The target was a SpoIIAA-like protein from Bacteroidia, possibly a single domain of it.

Target sequence: MELYKDQNVVLRYDDERKELLQVWSGFVPAALFRVIIDISTEFIAKNNVDSLISDVTEQKVVSPDDAQYAASALPEMMQYGLKVMAFVIPKDVFTRLSLKKFSDFGRDKPIGYFNSLPEARQWIKVLLDTPVNKTSGEELP

Starting nanobody, numbered sequentially along the chain: QVQLVESGGGLVQAGGSLRLSCAASGFSVGDNLNAWYRQAPGKEREWVAAIRSRDGGTKYADSVKGRFTISRDNAKNTVYLQMNSLKPEDTAVYYCYVLDRVPYWGQGTQVTVSA

Backbone model:
């Protein structure tokens, strides 16, 4: 299901995988970038979405302020039920280092980095099929 | 059944104003993200304006910021785009977008701005 498409962005949802996919290309204007983050967050709030994949292989540089906007949305997405996030990145080492710095904003969930969509999907499948480690049932007053 | 009906397009001289309306049925516009997009002849579709569901926060493309205002009237279940200080480069088909559980698009309304 295609949620949005233009020359810089494809936003797609797979109901069988419960997977939201963002595919970025070129330089995305800041306001559009943030609107796509808003659309993604609101979709996750209204649907049973397990995973988010962000494909940045064709994306040009993202400003630190825009990356912060996206990172700040991630806790909200997790609150709505998102379980795992993956990036599909170019083989460029510099790009990996840049994304790793921003991933620190999402501390409570697995974030993975891959060079292809099939690898990201396989990792997500393994993670979602693995039994959740049970925390003791202690509740604080 | 979900439907979006756009209206308010037309021919206007440069410097003029138009107000586009998008009347929704089958869901509440207030519970959903709403946006306007446009497609000029020979160009790709581009995002114009959006309004968030949870806090009503608005965003605008740089090309229209300060001239266009997105708003909604929940009692009429309608989203608006107020377009002021129109320019020939604003000539396009304008599309209403609503993200309910799935995305919905209007069929578009033509806006033509003459020099």
């Amino acid at each position: 299901m295609e949620l949005y498409k233009d020359q810089n962005v494809v936003l797609r949802y797979d109901d069988e995988r419960k997977e939201l996919l963002q595919v970025w290309s070129g330089f995305v204007p800041a306001a559009l970038f943030r609107v796509i983050i808003d659309i993604s967050t609101e979709f996750i709030a209204k649907n049973n979405v397990d995973s988010l994949i962000s494909d940045v292989t064709e994306q040009k540089v993202v400003s630190p302020d825009d990356a912060q906007y996206a990172a700040s949305a991630l806790p909200e997405m997790m609150q709505y039920g998102l379980k795992v996030m993956a990036f599909v990145i170019p083989k460029d080492v510099f790009t990996r280092l840049s994304l790793k710095k921003f991933s620190d904003f999402g501390r409570d969930k697995p974030i993975g980095y891959f060079n292809s969509l099939p690898e990201a999907r396989q990792w997500i499948k393994v993670l979602l099929d693995t039994p959740v480690n049970k925390t003791s049932g202690e509740e604080l007053p | 059944q979900v439907q979006l009906v756009e209206s308010g397009g037309g021919l206007v001289q440069a410097g003029g104003s138009l107000r586009l309306s998008c009347a929704a049925s089958g869901f509440s516009v207030g519970d959903n993200l709403n946006a306007w997009y446009r497609q000029a002849p020979g160009k790709e579709r581009e995002w114009v304006a959006a309004i968030r569901s949870r806090d009503g926060g608005t965003k605008y493309a740089d090309s229209v910021k300060g001239r266009f205002t997105i708003s909604r009237d929940n009692a009429k279940n309608t989203v608006y785009l107020q377009m002021n200080s129109l320019k020939p480069e604003d000539t396009a088909v304008y599309y209403c977008y609503v993200l309910d559980r799935v995305p919905y698009w209007g069929q578009g309304t033509q806006v033509t701005v003459s020099a």

All structures and binding outcomes here were computed predictions, with no measurements behind them.

We began with K59V, in CDR2 of the binder. The lysine lay against the target's R34 and V35, formed a salt bridge with D38 and hydrogen-bonded to Y69. With K59V, predicted binding came out weaker than for the running best, our starting nanobody. The valine reached only the target's A31. A short, uncharged side chain probably could not replace the lysine's reach and polar bonds, so K59 stayed.

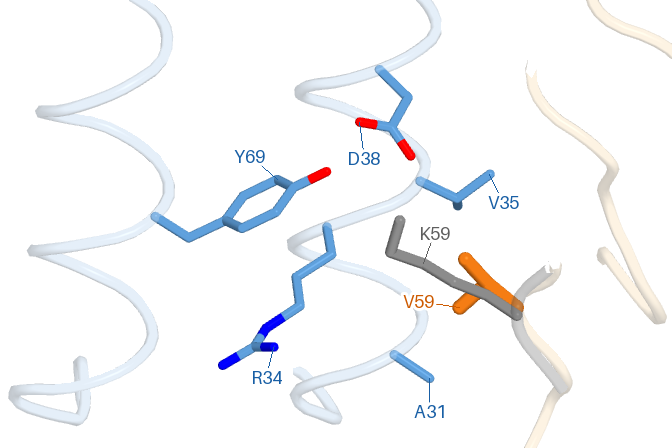
K59V, with the old side chain in gray, the new one in orange, and target residues A31, R34, V35, D38 and Y69 in blue. Each close-up shows one of several predicted models, with close polar atoms joined by dashes; the description keeps to bonds found in a majority of the models.

The next candidate was S53A, also in CDR2, where the serine's backbone hydrogen-bonded to the target's E42. In its presence, modelled binding appeared unaffected. The alanine only grazed E42, which suggested that this contact was dispensable. The running best stood.

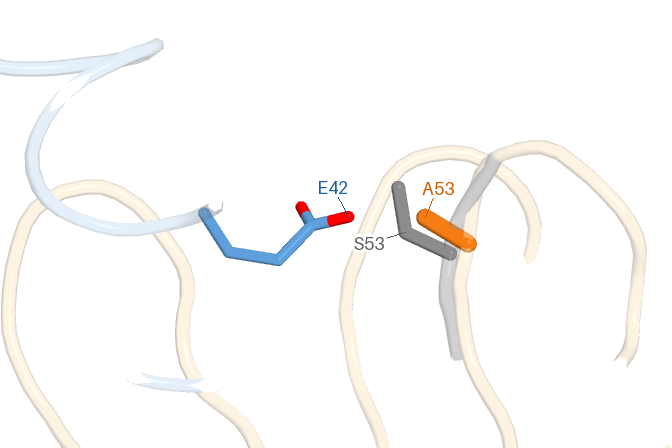
S53A beside the target's E42.

In CDR1 came N32E, replacing an asparagine that brushed the target's E42 and K46. Under this variant, the interaction was predicted to be disfavoured. The glutamate did form a salt bridge with K46, but a negative charge near E42 may have cost more than the bridge returned. We kept the asparagine.

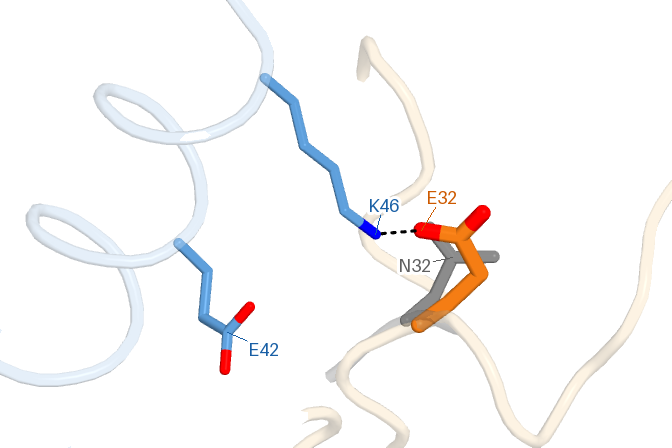
N32E with the target's E42 and K46.

Then came L33K/Y97T. The CDR1 leucine rested on the target's D38, I39 and E42, and the CDR3 tyrosine hydrogen-bonded to the backbone of its L3. With the running best as the baseline, the pair lowered predicted affinity sharply and was dropped. The complex could not be modelled reliably, so there were no new contacts to read. A charge beside I39 might have been costly, but neither edit was tested alone.

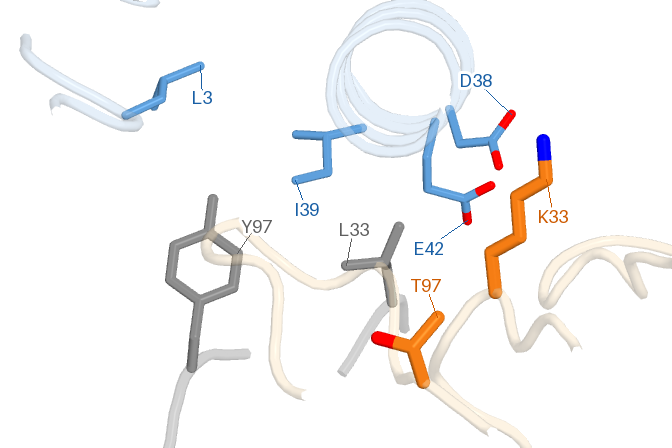
L33K/Y97T with the target's L3, D38, I39 and E42.

G57D changed a CDR2 glycine that had no consistent contact with the target. With this edit, computed binding came out stronger, and the candidate became the running best. The aspartate's only notable target neighbour was D38, whose like charge should have repelled it. The contacts did not explain the gain.

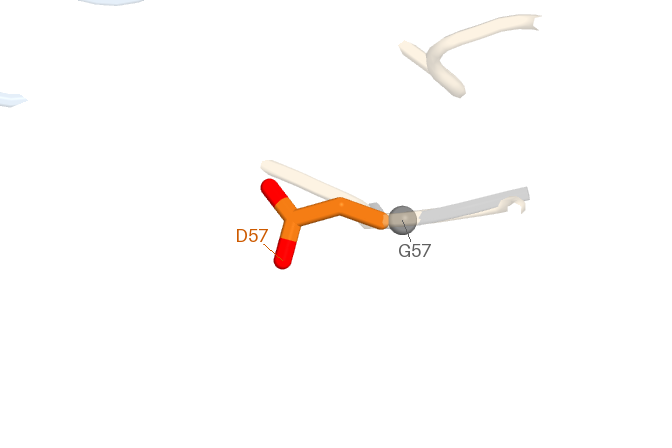
G57D, with no target residue close enough to be drawn.

On that background, V102P replaced a CDR3 valine that leaned on the target's M1. In its presence, predicted binding appeared enhanced, and the edit was carried forward. The proline hardly met M1, but the binder's R101 now lay against that residue and formed a salt bridge with the target's D15. The backbone of binder R54 also bonded to target E42, while binder R101 lost target N47 and binder P103 lost M1. Proline restricts the backbone, and may have held the loop in a more useful shape.

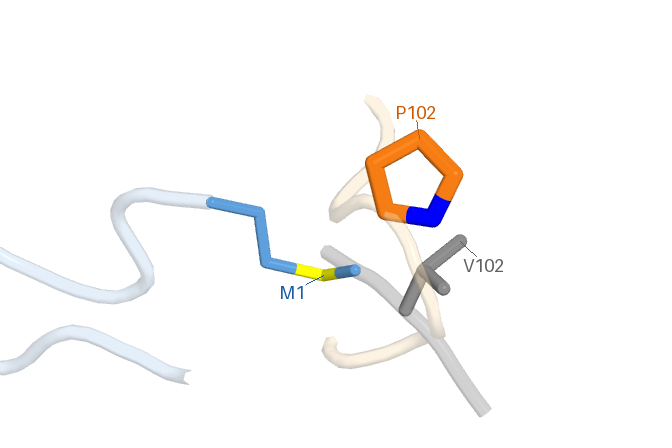
V102P beside the target's M1.

Back in CDR2, R52K replaced an arginine that lay along the target's D38, formed a salt bridge with it and hydrogen-bonded to Y69. Under this variant, the interaction was expected to be about unchanged, so the arginine stayed. The lysine still touched D38 but made neither polar bond, while binder S53 gained a hydrogen bond to target E42. Perhaps a positive charge near this acidic patch was enough.

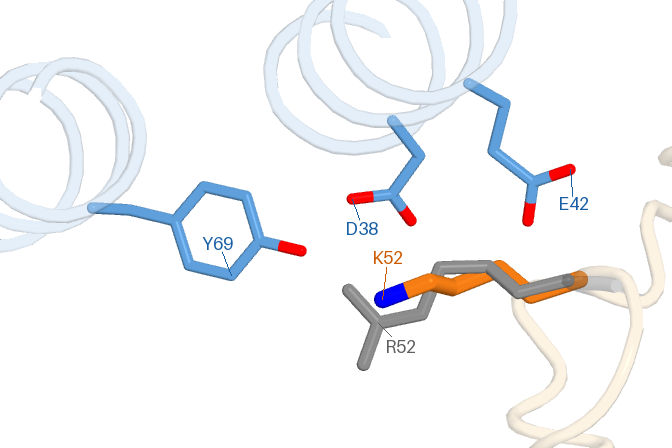
R52K with the target's D38, E42 and Y69.

L99F enlarged a CDR3 leucine nestled against the target's I39 and F43. Relative to the running best, it lowered computed affinity by a wide margin and was set aside. The ring kept both partners and reached the target's L3 and L11 too, but binder L33 and R54 lost contacts with target E42. The extra bulk probably shifted the binder, so touching more residues did not mean a better fit.

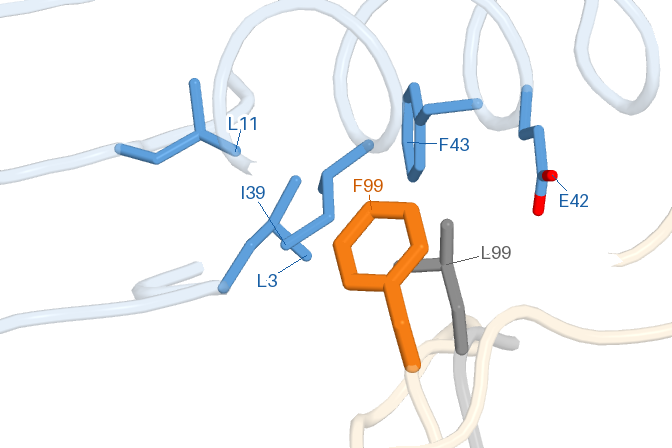
L99F among the target's L3, L11, I39, E42 and F43.

We returned to CDR1 with N32S. In the running best, this asparagine now hydrogen-bonded to the target's K46. With serine, predicted binding came out about equal, and the edit was not kept. The bond to K46 survived, although binder L33 and R54 again lost contacts with target E42, so that loss alone could hardly explain L99F. Position 32 seemed to suit a small, neutral polar residue better than glutamate.

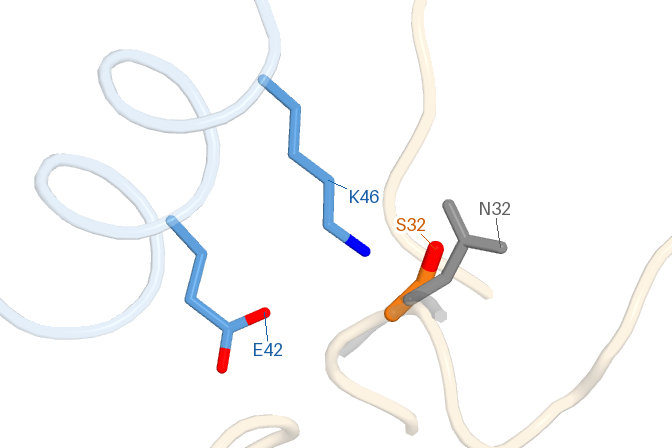
N32S with the target's E42 and K46.

Y97G/R101H changed two CDR3 residues. The tyrosine bonded to the backbone of the target's L3, while the arginine lay against M1, Y13 and F43 and paired with D15. In the presence of both edits, modelled binding appeared enhanced, giving a new running best. The glycine made no lasting contact, and the histidine kept the arginine's partners, now meeting D15 through a hydrogen bond. Binder W47 and L99 gained contacts with target Y4, and binder D100 bonded to target N47, while a few contacts with target V35 and E42 went. Removing the tyrosine may have let the binder settle against Y4, but the credit belonged to the pair.

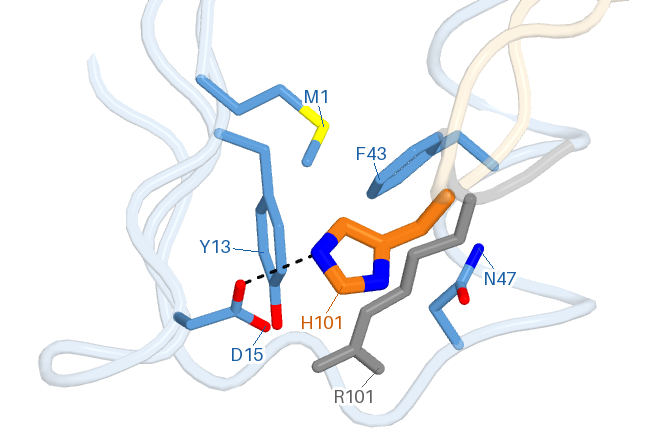
R101H with the target's M1, Y13, D15, F43 and N47.

Next was R52F/S53Q in CDR2. The arginine held the target's D38 and Y69, and the serine's backbone bonded to E42. Under this variant, the interaction was predicted to be disfavoured, and we moved on without it. The phenylalanine spread over the target's V35, D38, I39 and E42, and the glutamine kept the backbone bond. Since lysine had managed without the arginine's polar bonds, losing the charge was a plausible cause, though the glutamine could also have contributed.

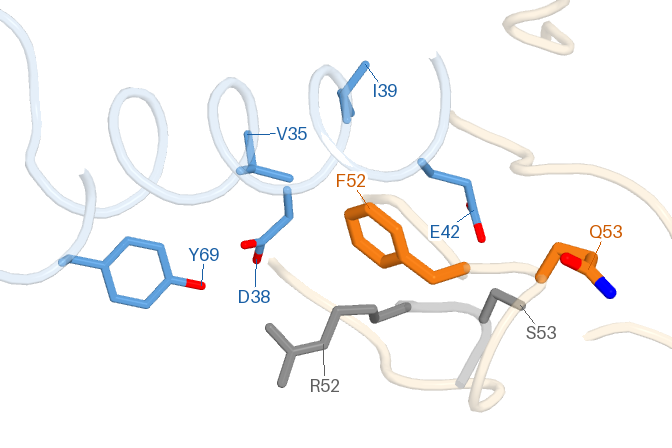
R52F/S53Q with the target's V35, D38, I39, E42 and Y69.

H101D replaced the CDR3 histidine that touched the target's M1, Y13 and F43 and bonded to D15. Against the running best, it kept predicted affinity at baseline, and the histidine remained. The aspartate retained M1, Y13 and F43 but faced the like charge of D15. A new salt bridge from binder D100 to target K46 may have compensated, although binder D31 lost its bond to that lysine.

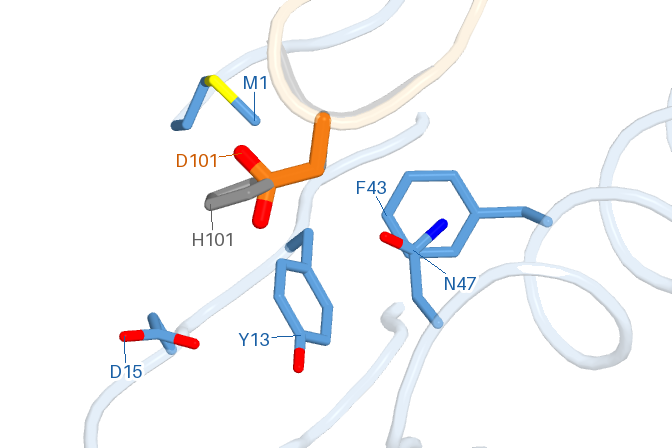
H101D with the target's M1, Y13, D15, F43 and N47.

L33F/P102H spanned two loops. The CDR1 leucine sat on the target's D38 and I39, its backbone bonded to E42, and the CDR3 proline skimmed M1. With these edits, computed binding came out far weaker, and neither was kept. The phenylalanine contacted D38, I39 and E42, and the new histidine met M1, but binder H101 lost target M1 and binder L99 lost target Y4. Added bulk, a loosened CDR3 or both could have been responsible.

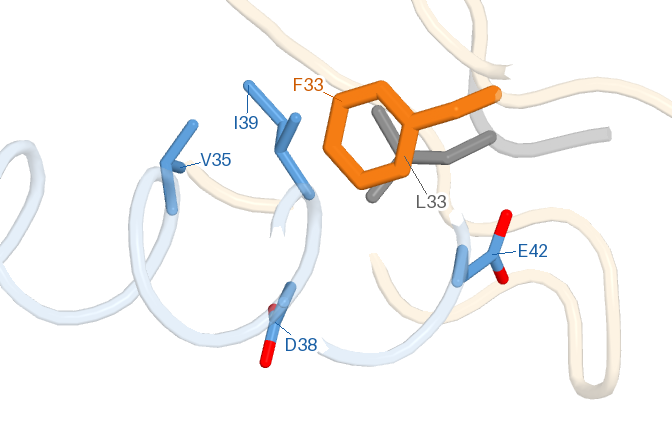
L33F with the target's V35, D38, I39 and E42.

A50L/D100R replaced a CDR2 alanine in faint contact with the target's V35 and a CDR3 aspartate hydrogen-bonded to its N47. In their presence, predicted binding appeared greatly diminished, so the running best stood. No trustworthy complex emerged. Crowding at V35 or repulsion from the target's K46 was conceivable, but both remained guesses.

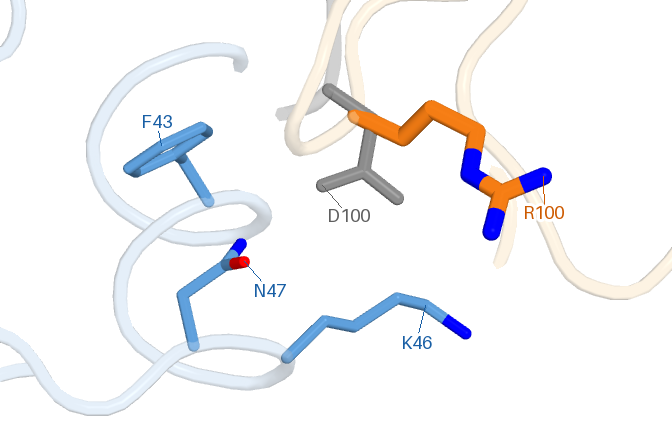
D100R with the target's F43, K46 and N47.

H101I/P102H changed neighbours in CDR3: the histidine engaging the target's M1, Y13, F43 and D15, and the proline at the edge of M1. Under this variant, the interaction was predicted to be strongly disfavoured, and the pair was dropped. The isoleucine only brushed the target's L3, F43 and K46, while the new histidine met M1. Binder W47 and L99 lost their contacts with target Y4, and binder D100 moved against the like-charged target E42. Both candidates containing P102H had fared poorly, hinting that the proline supported the loop, though neither isolated that edit.

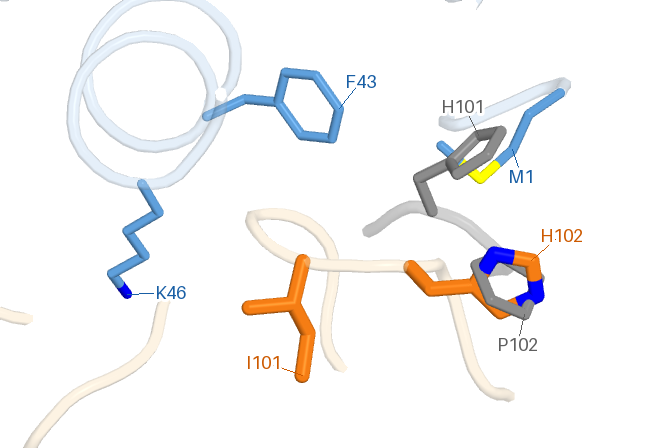
H101I/P102H with the target's M1, F43 and K46, the old binder laid onto the new pose.

The overall best therefore carried G57D/Y97G/R101H/V102P. It was predicted to bind far better than the start, and its interface was modelled with confidence.

Final sequence: QVQLVESGGGLVQAGGSLRLSCAASGFSVGDNLNAWYRQAPGKEREWVAAIRSRDGDTKYADSVKGRFTISRDNAKNTVYLQMNSLKPEDTAVYYCGVLDHPPYWGQGTQVTVSA

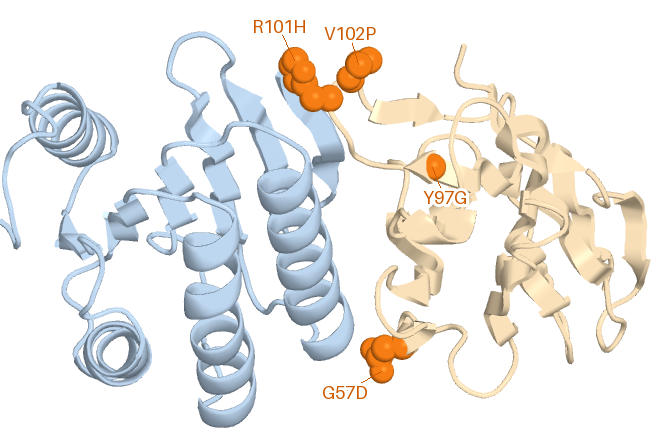
The whole final complex, with the target in pale blue, the binder in pale orange, and side chains that differ from the start as orange spheres.

So what did this target want? Along its helical face, the predictions favoured long, positive side chains near D38: lysine at binder position 59, and arginine or lysine at 52. Leucines at binder positions 33 and 99 covered the target's I39, and a small, neutral polar residue at 32 suited its K46. Framework Y37 and W47 met the target's Y4, and binder R54 paired with its E76, though these were never varied. In CDR3, the predictions favoured proline at 102 and glycine at 97 together with histidine at 101, where aspartate also served against the target's M1, Y13 and F43. Aspartate at binder position 57 helped for reasons unclear.

The edits to avoid, by these predictions, were valine at binder position 59, glutamate at 32 and phenylalanine at 99. Replacing the binder's L33 or P102, or enlarging A50 while reversing the charge of D100, also looked risky, though that evidence came only from paired edits.